# Mutations in a nanobody modelled against a glutathione S-transferase N-terminal domain-containing protein

The target, a glutathione S-transferase N-terminal domain-containing protein from Candidatus Paracaedibacteraceae, has the sequence: MKKFILGAFALSMISACDARRNQPLPQDTVVNSDKKEAEVVIYTSDLCSWCTSAKDILNEQKIAYREINVRGNKKLIDEMEAKTGKRTVPQIVINGEHIGSYLSLASESMSGDLDKRLGRDKKEA

The starting binder, a 115-residue nanobody, has the sequence: QVQLVESGGGLVQAGGSLRLSCAASGFISDIKAMAWYRQAPGKEREWVAAIFTQGGYIKYADSVKGRFTISRDNAKNTVYLQMNSLKPEDTAVYYCYVQTRGSYWGQGTQVTVSA

Co-folded model of the target and the binder:
Amino acid sequence: MKKFILGAFALSMISACDARRNQPLPQDTVVNSDKKEAEVVIYTSDLCSWCTSAKDILNEQKIAYREINVRGNKKLIDEMEAKTGKRTVPQIVINGEHIGSYLSLASESMSGDLDKRLGRDKKEA
Amino acid sequence: QVQLVESGGGLVQAGGSLRLSCAASGFISDIKAMAWYRQAPGKEREWVAAIFTQGGYIKYADSVKGRFTISRDNAKNTVYLQMNSLKPEDTAVYYCYVQTRGSYWGQGTQVTVSA
């Protein structure tokens, strides 16, 4: 019944049984940059000092991000709410997971949890 | 342009206490967070504690919870770190950090805890 379907999905993420299928391919770096770059999205608006401060954190940590400015755009605000449950800015989404607003971003940056979430692990090297 | 000046460091025996202060001056607008970091010789700088302006939310690194207390005086744009039950491994240069429209660091104050 349901086992089939689920298993298929899980297996597609897996490698589970193939401990060996490593990999990996690739190359160097170039852009292949095998390491999977995390997708960071920040929702902002104009005249938003908390948004500016959140972007400052991302820029200082050299984290690439995509900015969606929702000012005056009900459709974008509705999309932000669908993704985050919030209609206020800033909101930060990393790899599809809403992590919160400025406070969450700043806290994770200070504690090192942001680096772990991004797969970087060494912030203060 | 913001300048940060730390003070209150010094030499203390294990089990003792120190209180650090960091005064922010210059063009200060809209402080979002104030924090303390530390760096021991030969080690990477590590975060110690933070206080956020909105809500007064406070966080500590696990290694100092229960021993250190961060606080601030908003009227003076000053952040404090009360350090109690100090241990030799707390020996480090302690740096003040302020985030506003940008991030600013102090020059550091030495704390040395002798066994």

The site spans two helical stretches of the target, one from Trp50 to Glu60, with Ser49 alongside, and the other from Tyr102 to Ser111. Residues are numbered sequentially along each chain, without an antibody numbering scheme. All structures and effects on binding are computed, and none has been tested experimentally. Each design is made from, and compared with, the best so far, called the working design.

## 1. Design F52W/Y97T

The binder's Phe52, in CDR2, lies against target Leu103, Ala106 and Met110, and its Tyr97, in CDR3, also meets Met110. F52W/Y97T gives a far worse predicted binder, with no reliable pose. Tryptophan may crowd this hydrophobic patch, or threonine may be too short to cover the methionine.

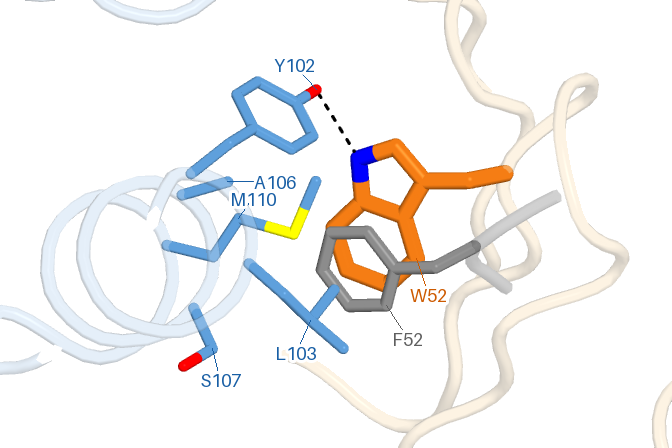
F52W near target Leu103, Ala106 and Met110, with the old side chain in gray, the new one in orange and target residues in blue. The close-ups each come from a single predicted structure, whose polar contacts are dashed; the description keeps to bonds found in a majority of the models.

## 2. Design R101L/S103D

In CDR3, Arg101 touches target Thr52, while Ser103 hydrogen-bonds to target Glu60 through both backbone and side chain. R101L/S103D probably leaves the nanobody binding much less tightly, and the modelled complex is uncertain. Losing a positive charge and adding a negative one plausibly suits the target's acidic Asp56 and Glu60 poorly.

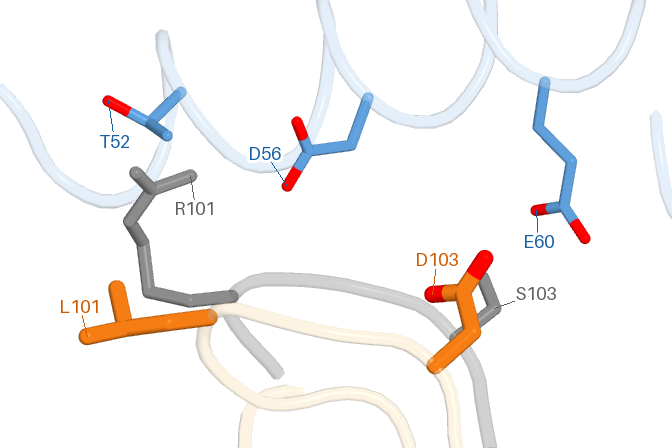
R101L/S103D with target Thr52, Asp56 and Glu60.

## 3. Design D30S/K32W

Asp30 and Lys32 of CDR1 both hydrogen-bond to target Ser49, and the lysine also rests against target Trp50, Ser53 and Tyr102. Once D30S/K32W is introduced, the predicted interaction weakens greatly. No dependable pose emerges. A rigid indole may not fit where the flexible lysine lay, although D30S could contribute.

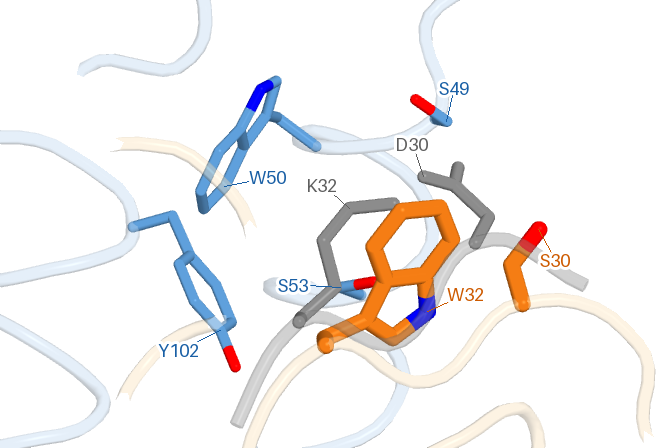
D30S/K32W with target Ser49, Trp50, Ser53 and Tyr102.

## 4. Design Q99E

Gln99 of CDR3 reaches both target helices, contacting Ile57 and hydrogen-bonding to Tyr102 and the backbone of Ser53. Q99E yields a much worse predicted binder that cannot be placed with confidence. Glutamate keeps the shape of glutamine but cannot donate a hydrogen bond, and its charge is probably costly in this partly nonpolar space.

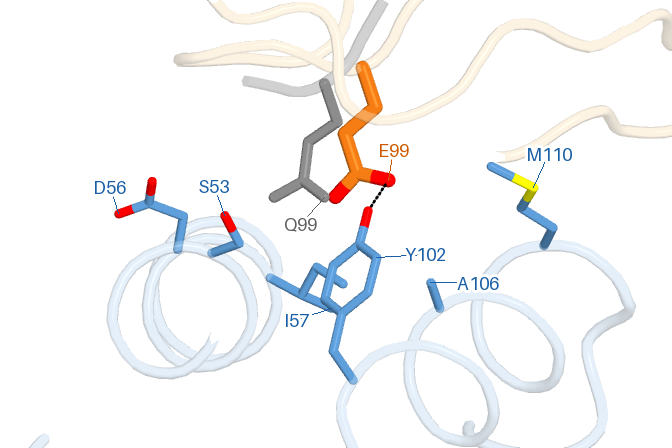
Q99E among target Ser53, Asp56, Ile57 and Tyr102.

## 5. Design Y57S/G102R

Tyr57 of CDR2 leans on target Leu103, and the backbone of CDR3 Gly102 hydrogen-bonds to target Asp56. Y57S/G102R is expected to leave the nanobody binding more tightly, and this becomes the working design.

The new Ser57 still touches target Leu103, while the new Arg102 has no persistent partner. Binder Arg101 now meets target Asp56, and binder Lys32 gains a hydrogen bond to target Ser53 while leaving target Tyr102. The binder's Asp30 loses its bond to target Ser49, and its Gln99 the bond to the target Ser53 backbone. Extra positive charge near the acidic helix may help, but neither mutation can be credited alone.

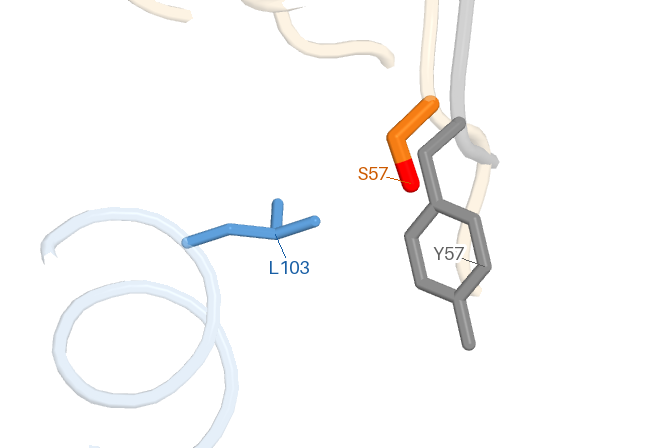
Y57S beside target Leu103.

## 6. Design K59N/Y97K

Lys59 of CDR2 only grazes target Ser107, whereas binder Tyr97 lies against target Met110. With K59N/Y97K in place, the predicted interaction weakens.

The pose shifts, and Asn59 hydrogen-bonds to target Ser107. Binder Gln54 reaches target Leu103, and binder Gln99 and the Ser103 backbone bond to target Glu60. Lys97, however, holds no lasting contact, which suggests that new polar bonds do not repay the loss of an aromatic ring on the methionine.

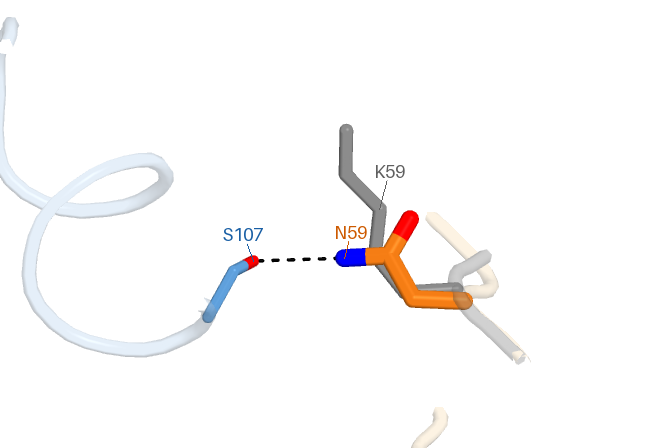
K59N beside target Ser107.

## 7. Design K32S/S103L

Binder Lys32 now hydrogen-bonds to target Ser49 and Ser53 and lies against target Trp50, while binder Ser103 bonds to target Glu60. K32S/S103L produces a far worse predicted binder without a trustworthy pose. Serine may be too short to replace the lysine, and leucine offers the glutamate no hydroxyl; either could be responsible.

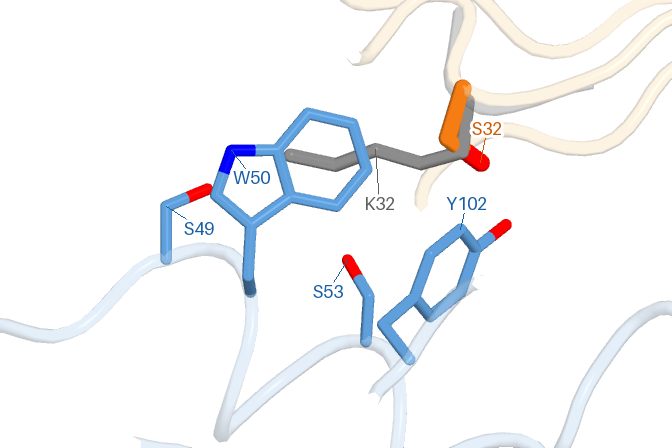
K32S, laid onto the working design's pose, with target Ser49, Trp50, Ser53 and Tyr102.

## 8. Design D30I/K59N

Binder Asp30 no longer has a regular partner, and binder Lys59 just brushes target Ser107. D30I/K59N is predicted to leave the nanobody binding much less tightly.

Ile30 and Asn59 engage the target no more than their predecessors. Elsewhere, binder Phe52 loses target Met110, and binder Arg101 loses target Thr52 and Asp56. Contacts at the mutated positions do not explain so large an effect.

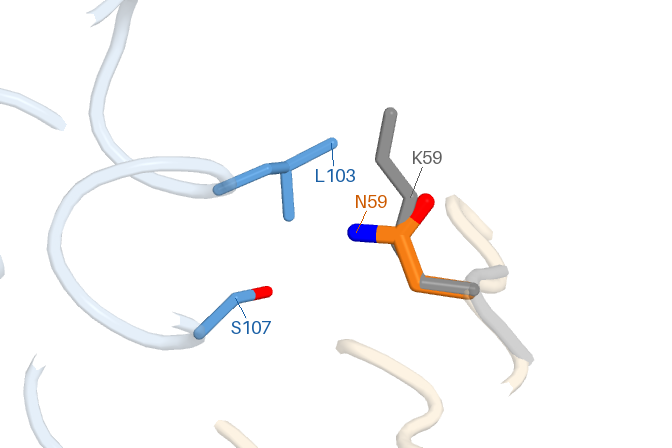
K59N near target Leu103 and Ser107, with the previous binder laid onto the new pose.

## 9. Design Q99E

In the current working design, binder Gln99 makes only a glancing contact with target Glu60. Once Q99E is introduced here, the computed interaction weakens sharply, again leaving no reliable pose. Since the glutamine has little contact to lose, the new charge beside the target's glutamate is the likelier cause.

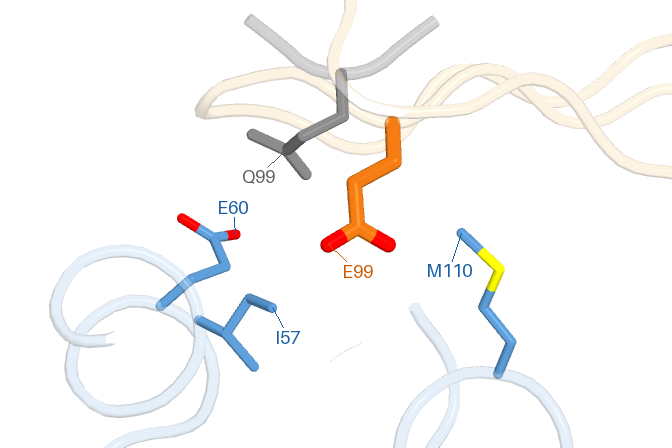
Q99E with target Ile57, Glu60 and Met110.

## 10. Design K32L

Binder Lys32 combines packing against target Trp50 and Ser53 with hydrogen bonds to target Ser49 and Ser53. K32L makes a worse predicted binder.

Leu32 keeps only the tryptophan contact, and framework Tyr37 gains one with target Met110. Hydrophobic contact alone seems insufficient at position 32, probably because the target's serines lose a polar partner.

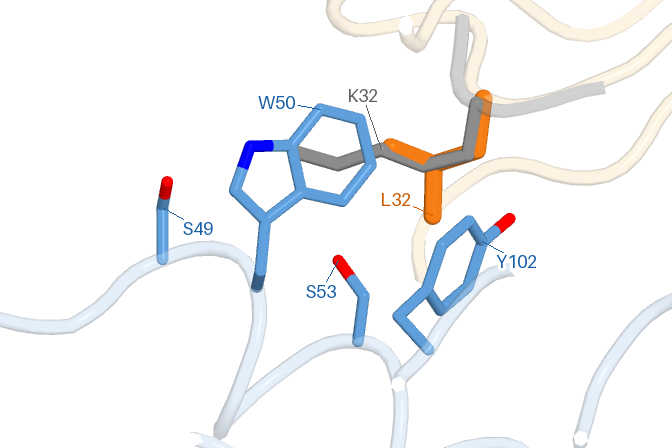
K32L with target Ser49, Trp50, Ser53 and Tyr102.

## 11. Design Y97H/Q99N

Within CDR3, Tyr97 covers target Met110 and Gln99 skims target Glu60. Y97H/Q99N probably leaves the nanobody binding less tightly in the model.

Asn99 hydrogen-bonds to target Tyr102, and the binder's Thr100 backbone to target Ser53. Binder Lys32 trades its Ser53 bond for packing on target Ser49 and Tyr102. Neither His97 nor binder Ala35 holds target Met110, and binder Arg101 leaves target Asp56. Poorer coverage of the methionine is a plausible cause, though the mutations are not separated.

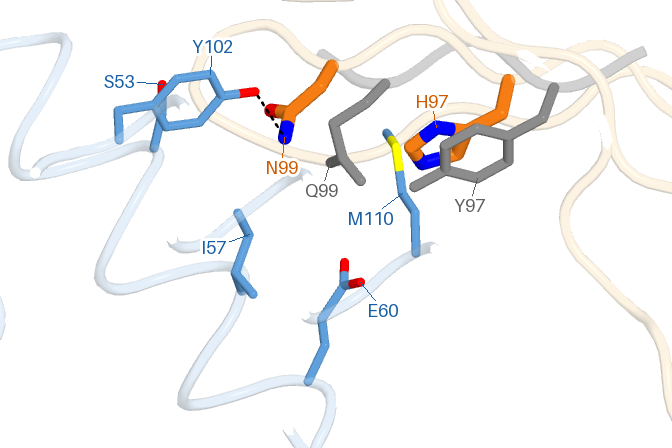
Y97H/Q99N with target Ser53, Ile57, Glu60, Tyr102 and Met110.

## 12. Design K32N

Binder Lys32 lies along target Trp50 and donates hydrogen bonds to target Ser49 and Ser53. Once K32N is introduced, the predicted interaction strengthens, and the mutation enters the working design.

Asn32 gives up target Ser49 but retains the Trp50 contact and the Ser53 bond. Binder Phe52 extends to target Ser107, and the backbone of binder Ser103 bonds to target Glu60. A compact, neutral amide apparently supplies the polarity that leucine lacks, and may let the binder seat better than lysine does.

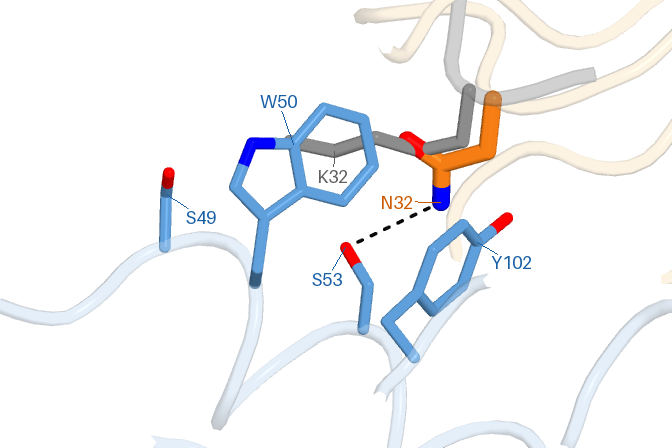
K32N with target Ser49, Trp50, Ser53 and Tyr102.

## 13. Design D30P/T100S

Neither Asp30 in CDR1 nor Thr100 in CDR3 maintains contact with the target. D30P/T100S gives a better predicted binder, and both mutations are carried forward.

Pro30 remains without a partner, Ser100 lightly touches target Asp56, and binder Gln99 regains its packing against target Ile57. The benefit may be indirect, with proline stiffening CDR1 or the smaller serine letting CDR3 settle.

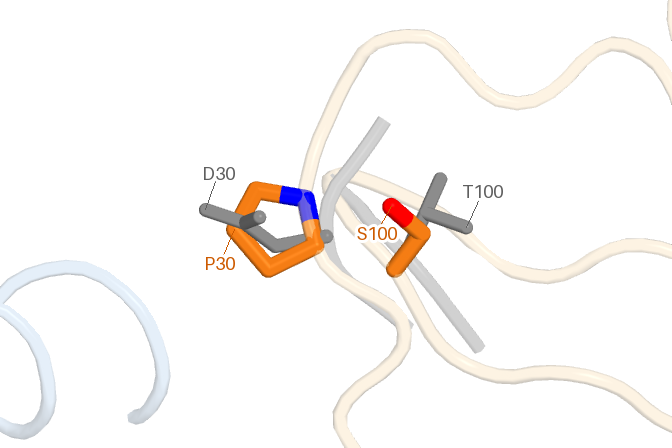
D30P/T100S, with no target residue close enough to be drawn.

## 14. Design S57N/S100D

Binder Ser57 touches target Leu103, and binder Ser100 sits at the edge of target Asp56. S57N/S100D is expected to leave the nanobody binding less tightly.

Asn57 preserves the leucine contact, but Asp100 finds no partner, and binder Gln99 loses both target Ile57 and its hydrogen bond to target Tyr102. Repulsion between the aspartates could displace CDR3, although S57N may also matter.

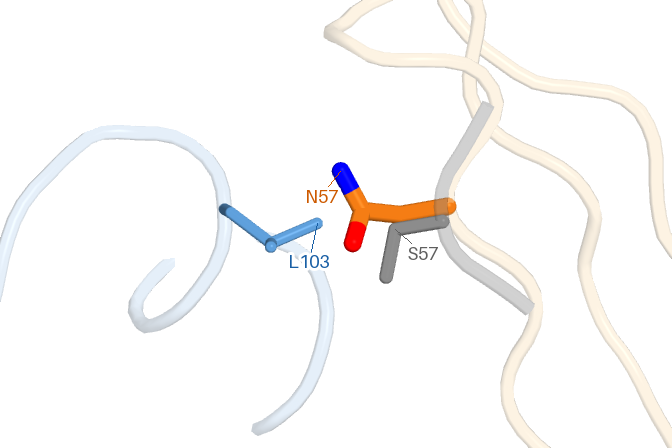
S57N beside target Leu103.

## 15. Design F52G/K59R

Binder Phe52 now spans target Leu103, Ala106, Ser107 and Met110, and binder Lys59 rests on target Ser107. With F52G/K59R introduced, the modelled interaction weakens greatly and the pose becomes uncertain. Removing the ring presumably leaves a hydrophobic gap, a more drastic change than exchanging lysine for arginine, though neither is tested alone.

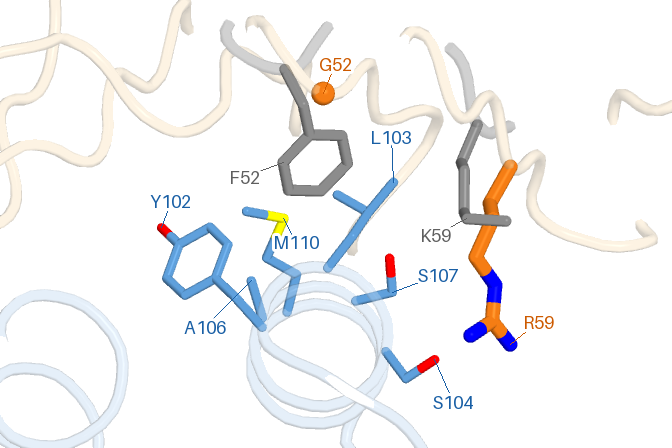
F52G/K59R near target Leu103, Ala106, Ser107 and Met110.

## 16. Design A50G/Y97K

The binder's Ala50, in CDR2, and its Tyr97 both press against target Met110. A50G/Y97K results in a far worse predicted binder, for which no convincing complex is found. Deleting a methyl group and replacing a ring with a charged chain probably dismantles part of the methionine's pocket.

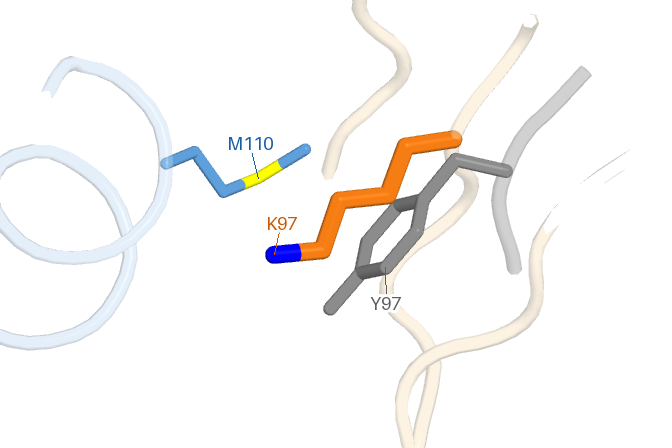
Y97K beside target Met110.

## 17. Design N32D/Y97N

Binder Asn32 touches target Trp50 and hydrogen-bonds to target Ser53, while binder Tyr97 flanks target Met110. N32D/Y97N probably leaves the nanobody binding far less tightly, with no well-defined pose predicted. Aspartate puts a charge beside the tryptophan and asparagine withdraws nonpolar surface from the methionine, so both are candidates.

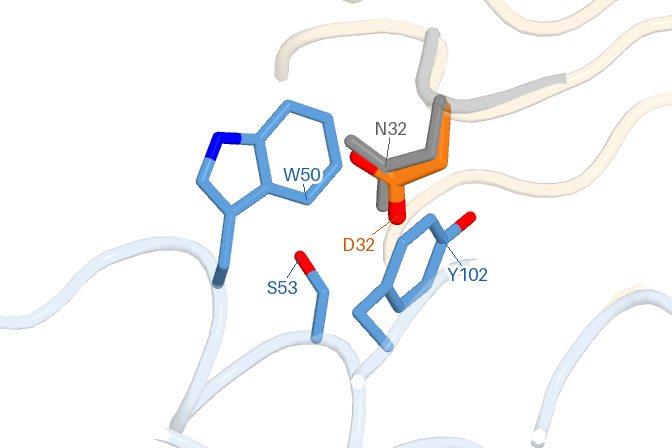
N32D, laid onto the working design's pose, with target Trp50, Ser53 and Tyr102.

## 18. Design T53L/S103F

Thr53 of CDR2 scarcely reaches target Trp50, and binder Ser103 bonds to target Glu60 through its backbone and hydroxyl. Once T53L/S103F is introduced, the predicted interaction weakens.

Leu53 makes no sustained contact, and Phe103 lies across target Asp56, Ile57 and Glu60 without the hydrogen bonds. Binder Gln99 moves from target Ile57 to Met110, and binder Arg101 picks up target Thr52. Broader packing seems a poor substitute for bonding to the carboxylate, though T53L may share the cost.

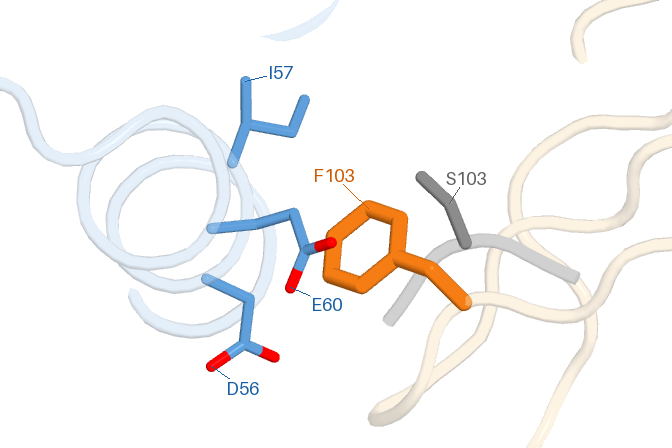
S103F with target Asp56, Ile57 and Glu60.

## The resulting design and the requirements of the site

The best design overall is design 13, which carries D30P/K32N/Y57S/T100S/G102R. It is predicted to bind far better than the starting nanobody, through a confidently modelled interface.

Its sequence is: QVQLVESGGGLVQAGGSLRLSCAASGFISPINAMAWYRQAPGKEREWVAAIFTQGGSIKYADSVKGRFTISRDNAKNTVYLQMNSLKPEDTAVYYCYVQSRRSYWGQGTQVTVSA

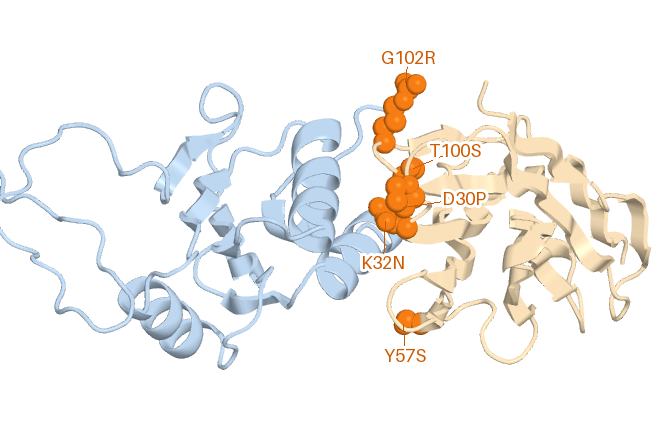
The final complex, with the target in pale blue, the binder in pale orange and the side chains that differ from the start as orange spheres.

The predictions favor a nonpolar enclosure for target Met110, formed by binder Ala35, Tyr37, Trp47, Ala50, Phe52 and Tyr97, with Phe52 also covering target Leu103, Ala106 and Ser107. Every design that replaces Phe52 or Tyr97 fares worse, although always alongside a second mutation. Nearby, a small serine at binder position 57 suffices to touch target Leu103.

Against the other helix, the models prefer polar side chains. Binder position 32 does best with a neutral amide that meets target Trp50 and bonds to target Ser53. Position 99 suits glutamine, which links target Ile57 and Tyr102. Binder Arg101 forms a salt bridge with target Asp56, and binder Ser103 hydrogen-bonds to target Glu60.

The predictions argue against acidic residues in this part of CDR3, most directly at position 99. They also disfavor trading hydrogen bonds for hydrophobic bulk at binder position 32 and probably 103, and stripping nonpolar cover from target Met110.